# Side-chain replacements in a minibinder against PspA

The target is the bacterial phage shock protein PspA.

Target sequence: MGIFTRFREIINSNINAMLDNAEDPEKLIKLMIREMEDTLVELKASCAGVIASRKKVHRHLADMQFREEEWEGRARLAVEKGRDGLAREALMEKRRYTRRAESLGEELQEHNALYDQYKDVILNNI

Starting binder: MSDDERRFERFEREYLEDAEIAQRPADETDDPEQRRLGRNMARQFRKLASLYRMLRDLFAALRQ

Predicted complex (target, then binder):
Amino acid sequence: MGIFTRFREIINSNINAMLDNAEDPEKLIKLMIREMEDTLVELKASCAGVIASRKKVHRHLADMQFREEEWEGRARLAVEKGRDGLAREALMEKRRYTRRAESLGEELQEHNALYDQYKDVILNNI
Amino acid sequence: MSDDERRFERFEREYLEDAEIAQRPADETDDPEQRRLGRNMARQFRKLASLYRMLRDLFAALRQ
Repeated sequence: MGIFTRFREIINSNINAMLDNAEDPEKLIKLMIREMEDTLVELKASCAGVIASRKKVHRHLADMQFREEEWEGRARLAVEKGRDGLAREALMEKRRYTRRAESLGEELQEHNALYDQYKDVILNNI
Repeated sequence: MSDDERRFERFEREYLEDAEIAQRPADETDDPEQRRLGRNMARQFRKLASLYRMLRDLFAALRQ
């Protein structure tokens, strides 16, 4: 049973009785403030998730770029040795990592945009 | 309407706008993780807006 469902049941079924009981308005307000605090904790956890996801994508991008450079080096060595077939194979491998790095770069841009929106919203509302 | 009620209405409106800001990129992305994170944040902002709406209604009822 969710927090909002429990609140809706209380409010919808006994709102007038709660308002007529002058001793309980403070208790209801404190409960609502507690739910706001819990919701803010969930927002902070979501922000941490965005940061962690960005960090994971960034690390994966760096790994792909490292492998791309490795294969470029192998291609250059193969050219220097006159090994044209080997050079072509190394360039094909390099190209695979180039495409993967481009895809991760686009993914990282989406993570950055989402992070910037949430950072600005959190700073303005928390 | 009291100053508190006016403030709570403003907060509700602002959080609903924040929810739309989070929702739109989440609905437009092909990345499942970004979609999930954005939709979750939009849900949390809507919860905050609902809580401020309830506070406004409570304060209005107590004023009467």

Every structure and outcome here is a model's prediction, and none has been checked at the bench.

## 1. Position 22

We begin with p.Ala22Val in the binder's first helix, and predicted binding is much stronger. Alanine makes no consistent contact, whereas valine rests against the target's Tyr118. Nearby, binder Ile21 and Pro25 gain contacts with target Val121 and Gln117. The extra nonpolar bulk probably helps seat this helix. This variant becomes the template, the best design so far, on which we build and against which we compare.

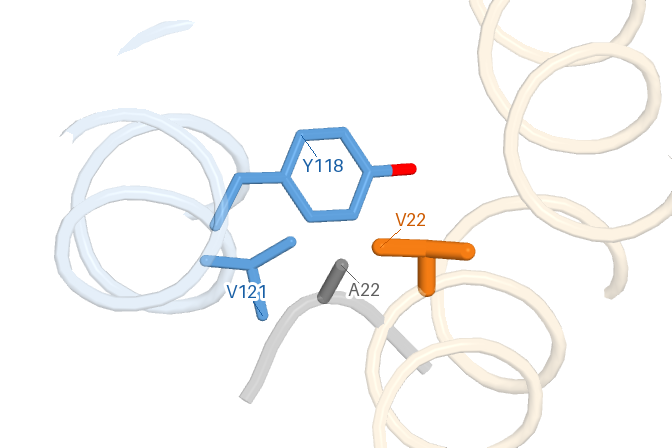
Here is p.Ala22Val beside target Tyr118 and Val121, with the old side chain gray, the new one orange and target residues blue. Throughout, dashed lines are the polar contacts of just the one model drawn; the text follows the consensus of the predictions, so the two can differ.

## 2. Positions 4 and 29

With p.Asp4Tyr + p.Thr29Arg, predicted affinity is much lower. Binder position 4 stays clear of the target. In the loop, Thr29 only grazes target Leu114, while arginine forms a salt bridge with Glu110. But binder Ile21 loses target Val121. A new salt bridge, then, does not guarantee a better design.

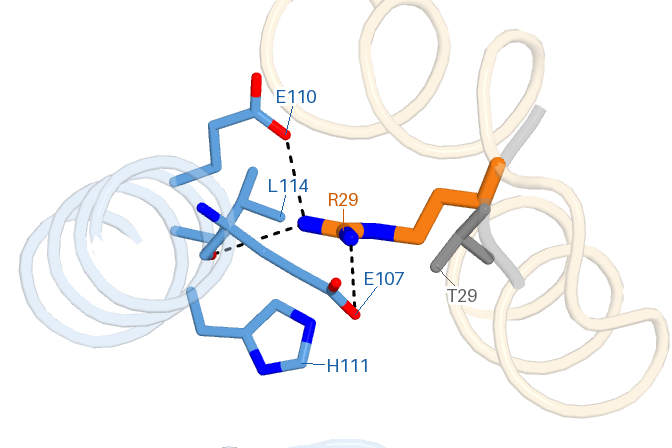
The replacement p.Thr29Arg is shown with target Glu107, Glu110, His111 and Leu114.

## 3. Positions 18 and 47

The pair p.Asp18Phe + p.Lys47Asn comes out far behind in the prediction. Phenylalanine settles against target Val121 and Asn125, which aspartate hardly reaches, but binder Ile21 and Phe45 lose their contacts there. In the second helix, Asn47 trades lysine's salt bridge to target Glu35 for contact with Phe4 and a hydrogen bond to Arg8. Either replacement could be responsible.

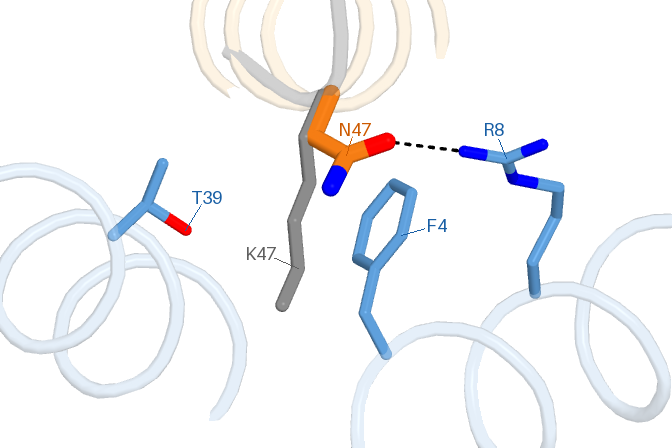
Target Phe4, Arg8 and Thr39 accompany p.Lys47Asn, with the old binder overlaid on the new pose.

## 4. Positions 48 and 51

Next is p.Leu48Ile + p.Leu51Asp, and predicted binding is far weaker. Binder residue 48 keeps target Thr39 but lets go of Met36. Aspartate at 51 still touches Met36, yet brings a negative charge up to the target's Glu35. Repulsion and poorer packing may both contribute.

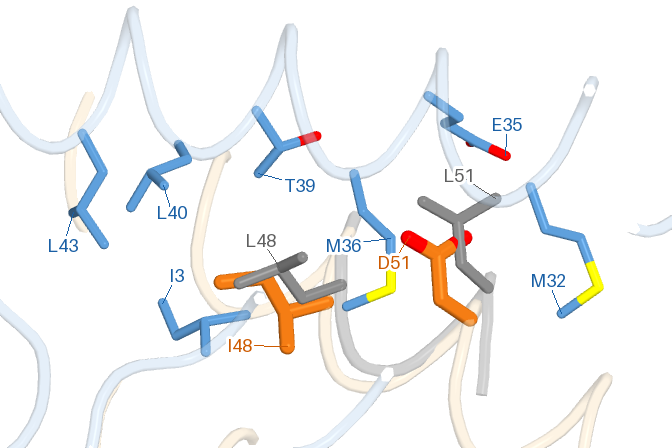
Both p.Leu48Ile and p.Leu51Asp appear near target Glu35, Met36 and Thr39.

## 5. Positions 22 and 62

For p.Val22Tyr + p.Leu62Pro, the prediction puts the variant far behind. In the template, these binder residues meet target Tyr118 and Pro25, respectively. Now the model cannot place the binder reliably, so we have no new contacts to trust. Tyrosine may be too large, or proline may disturb the end of the helix.

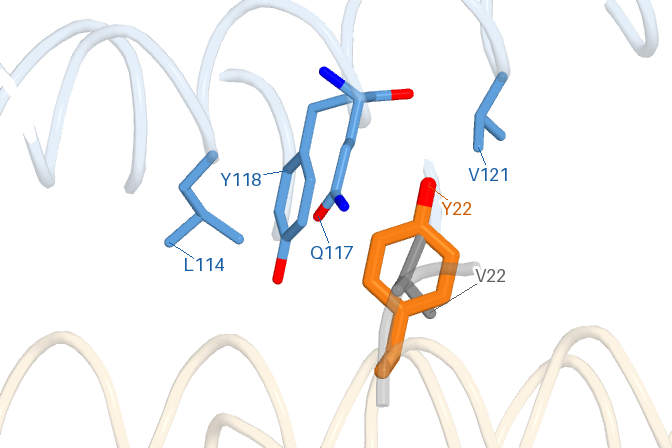
This view shows p.Val22Tyr with target Leu114, Gln117, Tyr118 and Val121.

## 6. Position 51

On its own, p.Leu51Val gives much lower predicted affinity. Valine keeps target Glu35 and Met36 and even adds Met32. Farther along, however, binder Leu55, Leu58 and Leu62 lose target Met36, Ile29 and Pro25, respectively. Perhaps a short side chain, branched next to the backbone, changes how this helix lies.

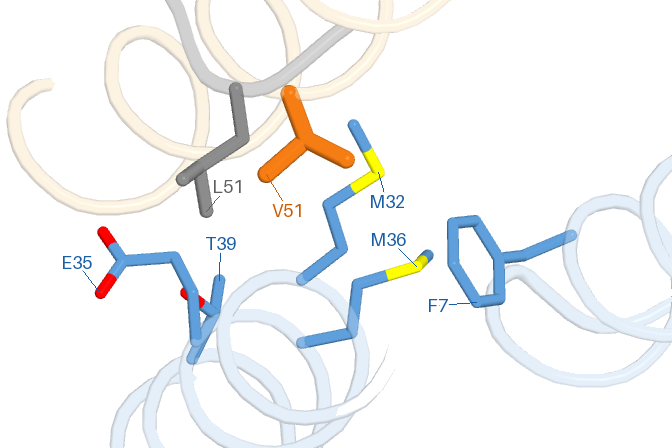
Target Met32, Glu35, Met36 and Thr39 surround p.Leu51Val.

## 7. Position 51

Now take p.Leu51Tyr: predicted binding is essentially unchanged. The ring meets target Glu35 and Met36, just as leucine does. Set beside valine and aspartate, this suggests the site accepts a longer, uncharged side chain of either shape. The template keeps leucine.

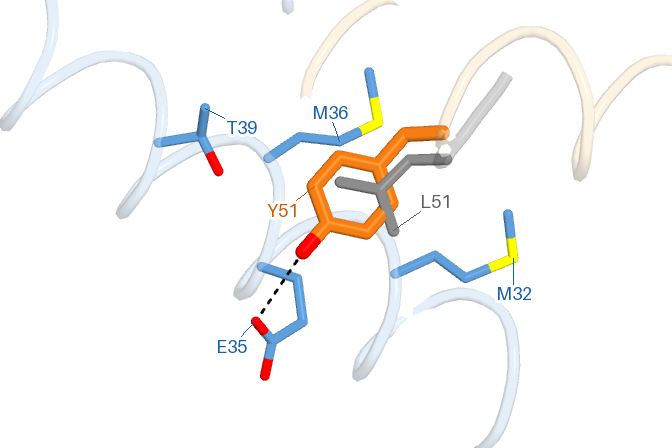
Here p.Leu51Tyr is drawn with target Met32, Glu35, Met36 and Thr39.

## 8. Positions 22 and 44

The variant p.Val22Ala + p.Gln44Ala comes out behind in the prediction. Ala22 now touches target Tyr118 and hydrogen-bonds to it through the backbone. Binder residue 44, which spans target Thr39, Glu42 and Leu43 as glutamine, keeps only Leu43. Since this undoes our first gain, losing valine is a plausible cause, though it is not isolated here.

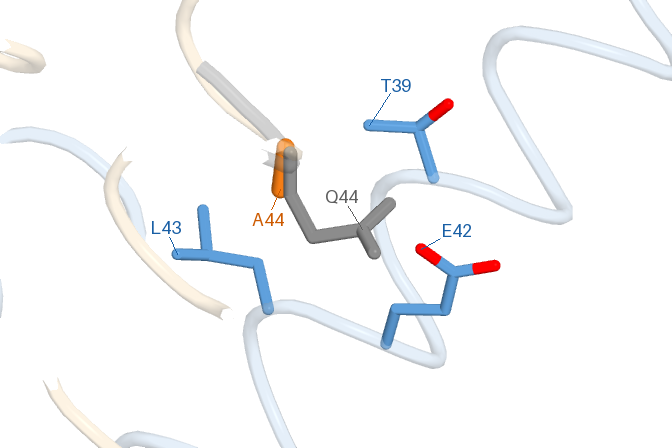
The replacement p.Gln44Ala faces target Thr39, Glu42 and Leu43.

## 9. Positions 8 and 38

Predicted binding under p.Phe8Tyr + p.Gly38Glu is much weaker. Either ring at binder position 8 touches target Ile10, and either residue at 38 merely brushes Tyr118. The losses lie elsewhere: binder Pro25, Leu58 and Leu62 part from target Gln117, Leu28 and Pro25, respectively. The local contacts do not explain why.

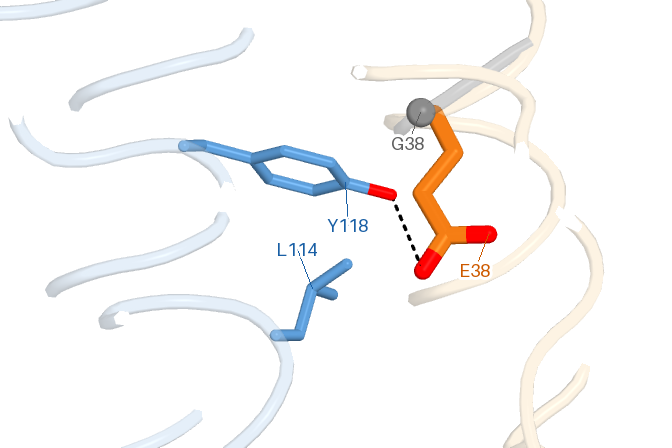
Here p.Gly38Glu appears beside target Leu114 and Tyr118.

## 10. Positions 30 and 52

With p.Asp30Pro + p.Tyr52Trp, predicted affinity is higher. In the binder's loop, aspartate has no lasting contact, and proline just skims target Glu110. Tryptophan, like tyrosine, lies against target Met36. Elsewhere, the backbone of binder Ala26 gains a hydrogen bond to target Tyr118, and binder Leu48 reaches Leu40. A stiffer loop or a broader ring could help, and both go into the new template.

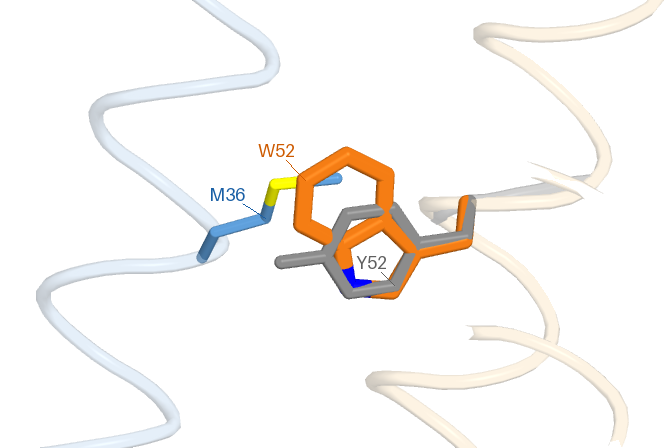
Target Met36 is shown with p.Tyr52Trp, the old binder superimposed on the new pose.

## 11. Positions 25 and 52

Making p.Pro25Ala + p.Trp52Tyr leaves the design far behind in the prediction. Alanine retains target Gln117 and Tyr118, and tyrosine retains Met36. Yet binder Ile21 loses target Val121, and the hydrogen bonds from binder Ala26 to Tyr118 and Asp31 to His111 disappear. Proline may shape this stretch, although the smaller ring at 52 could also matter.

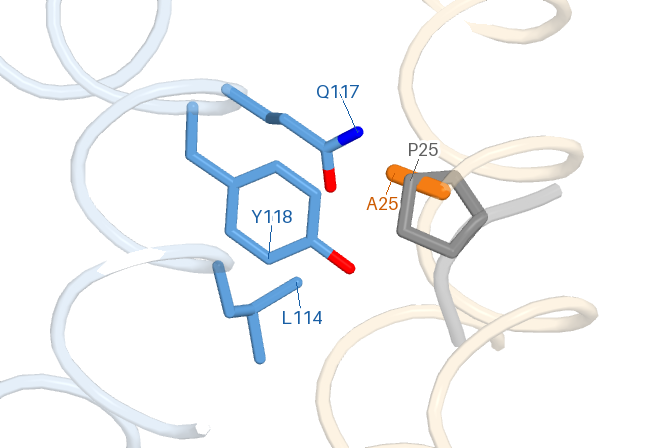
This is p.Pro25Ala alongside target Leu114, Gln117 and Tyr118.

## 12. Positions 37 and 57

The combination p.Leu37Phe + p.Asp57Glu comes out ahead in the prediction. Like leucine, phenylalanine covers target Gly49 and Val50, where glycine's lack of a side chain plausibly leaves room for a ring. Residue 57 gives up faint contact with target Ile11 and Ile15. Binder Glu33 gains a hydrogen bond to target Ser53 and a salt bridge to Lys56, while binder Asn40 loses its bond to Ser46. We cannot divide the credit, and the template takes both replacements.

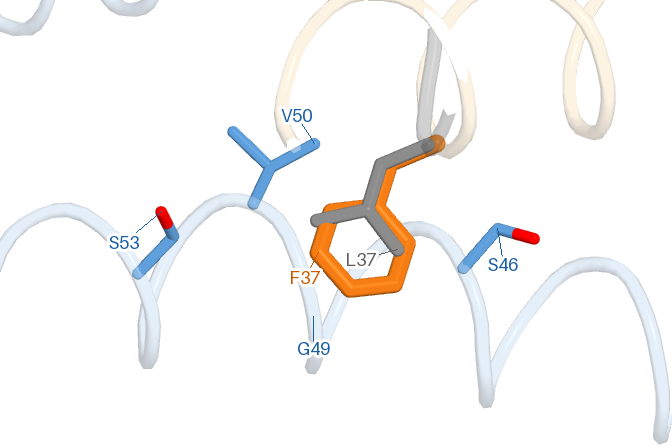
Target Ser46, Gly49, Val50 and Ser53 frame p.Leu37Phe.

## 13. Positions 31 and 58

After p.Asp31Pro + p.Leu58Met, predicted binding is far weaker. Methionine preserves leucine's contacts with target Leu28 and Ile29. Proline removes a negative charge near target Glu107, but also aspartate's hydrogen bond to His111. Binder Asp18 and Ile21 both lose target Val121, and Glu33 loses its salt bridge. The loop replacement is the likelier cause, though that is an inference.

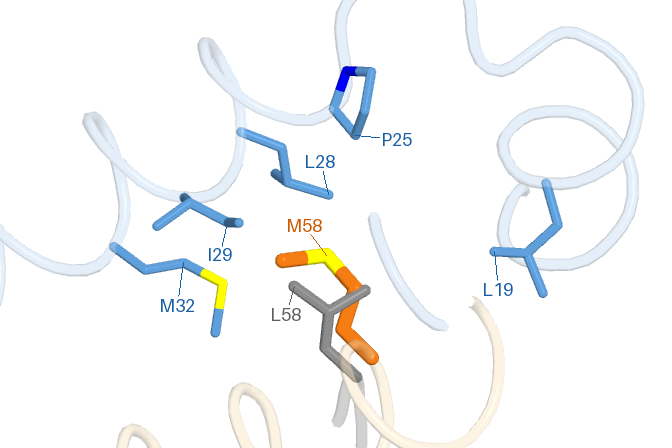
Here p.Leu58Met sits near target Pro25, Leu28, Ile29 and Met32.

## 14. Position 33

The charge reversal p.Glu33Arg yields lower predicted affinity. Glutamate bonds to target Ser53 and pairs with Lys56, whereas arginine sets one positive charge beside another. Neighboring binder Gln34 also exchanges its hydrogen bonds to target Val50 and His111 for one to Ser53. This patch appears to prefer an acidic partner.

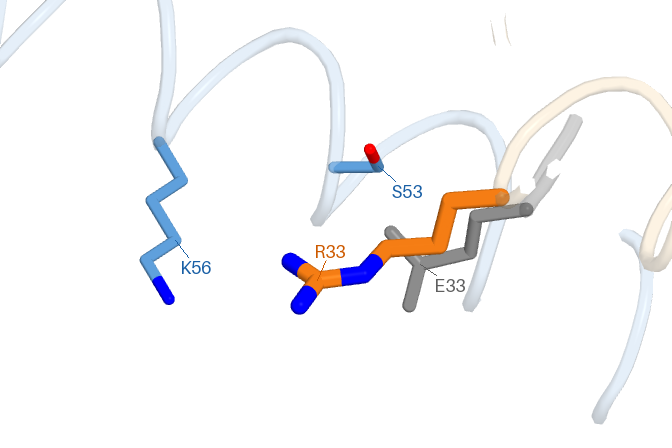
The replacement p.Glu33Arg is drawn opposite target Ser53 and Lys56.

## 15. Positions 44 and 55

With p.Gln44Ser + p.Leu55Ile, the prediction is about level, and the template stands. Serine keeps only target Leu43, while isoleucine holds Met32 and swaps Ile29 for Met36. Binder Lys47 gains a salt bridge to target Glu42, which may compensate. Glutamine's wider reach seems dispensable, at least in this pairing.

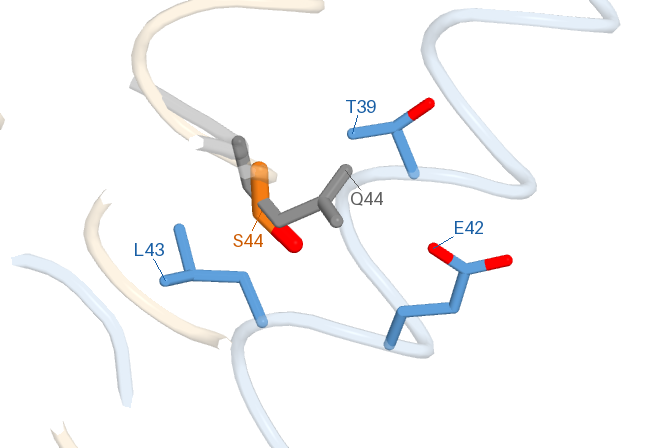
Target Thr39, Glu42 and Leu43 are shown with p.Gln44Ser.

## 16. Position 55

Predicted affinity holds roughly steady with p.Leu55Val. Valine keeps target Met32 but not Ile29. Binder Phe59 and Leu62 lose contacts too, while Arg7, Phe8 and Phe11 in the first helix pick up target Ile10, perhaps offsetting the loss. Position 55 seems tolerant of different aliphatic shapes, and we keep leucine.

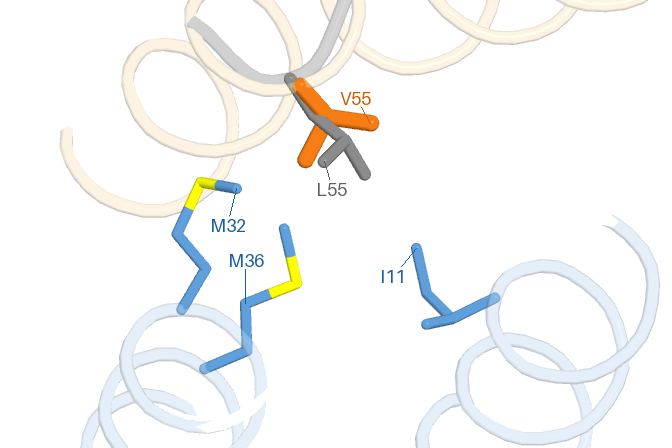
Here is p.Leu55Val with target Ile11, Met32 and Met36, the old binder overlaid on the new pose.

## 17. Positions 37 and 44

For p.Phe37Ser + p.Gln44Phe, predicted binding is much weaker. The template's contacts with target Gly49 and Val50, and with Thr39, Glu42 and Leu43, cannot be followed, because the modelled placement is too uncertain. Serine may cover too little nonpolar surface, or phenylalanine may crowd a site that has accommodated glutamine and serine.

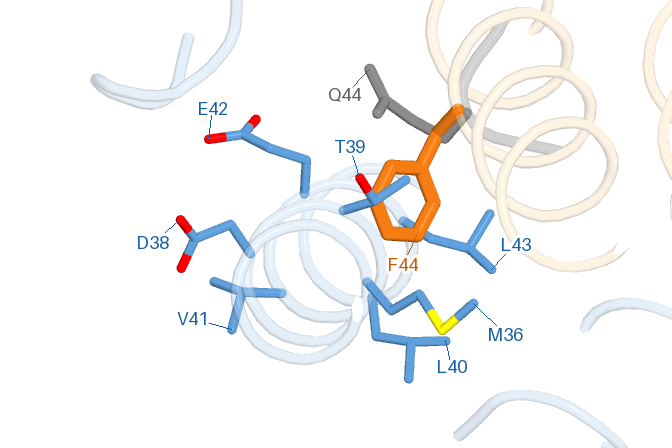
With the variant superimposed on the template's pose, p.Gln44Phe appears near target Thr39, Glu42 and Leu43.

## 18. Position 25

The single replacement p.Pro25Thr falls far behind in the prediction. Threonine still meets target Gln117 and Tyr118, but the binder moves on the target. Its Ile21 loses Val121, and its Ala26 and Glu33 lose hydrogen bonds to Tyr118 and Ser53. The Ile21 and Ala26 losses echo the alanine variant, suggesting that proline helps position its neighbors.

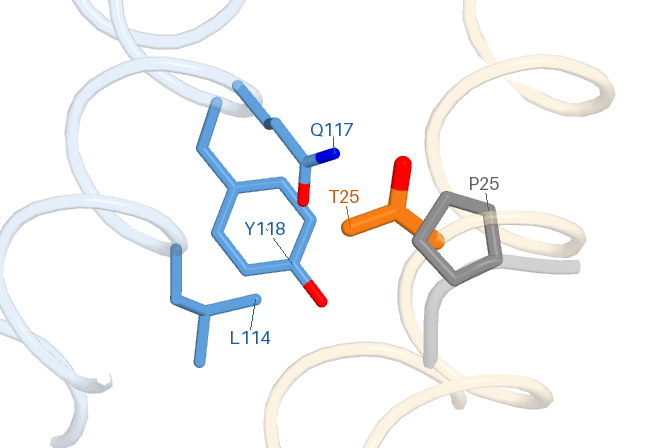
Target Leu114, Gln117 and Tyr118 flank p.Pro25Thr, with the old binder superimposed on the new pose.

## The resulting design

The best design is variant 12, carrying p.Ala22Val + p.Asp30Pro + p.Leu37Phe + p.Tyr52Trp + p.Asp57Glu. Its predicted binding is much stronger than the starting binder's, and its interface is modelled with confidence.

Final binder: MSDDERRFERFEREYLEDAEIVQRPADETPDPEQRRFGRNMARQFRKLASLWRMLRELFAALRQ

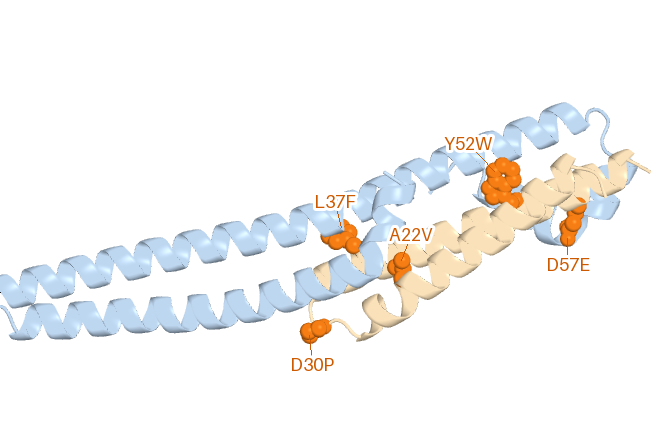
The whole complex shows the target in pale blue, the binder in pale orange and the side chains changed from the start as orange spheres.

So what does PspA want from a binder? On the first helix, the predictions favor compact nonpolar residues against target Gln117, Tyr118 and Val121: Ile21, especially valine at 22, and proline at 25. Around the loop, they favor an acid at binder position 33 facing target Lys56, with Asp31 and Gln34 hydrogen-bonding to target His111.

Along the second helix, they favor a nonpolar face: binder Phe37 over target Gly49 and Val50, Met41 and Phe45 against Leu43, Leu48, Leu51 and Trp52 around Met36, and Leu55, Leu58, Phe59 and Leu62 along the stretch from Pro25 to Met32. Position 51 accepts leucine or tyrosine, and 55 accepts smaller aliphatic residues. Pro30, Phe37, Trp52 and Glu57 arrive in pairs, so their individual worth remains open.

The predictions argue against replacing binder Pro25, putting valine at 51 or placing arginine opposite target Lys56. Less certainly, they also disfavor an acid beside target Glu35 and proline at binder position 31. And they favor judging each replacement by the whole interface, since a new local contact can come with losses elsewhere.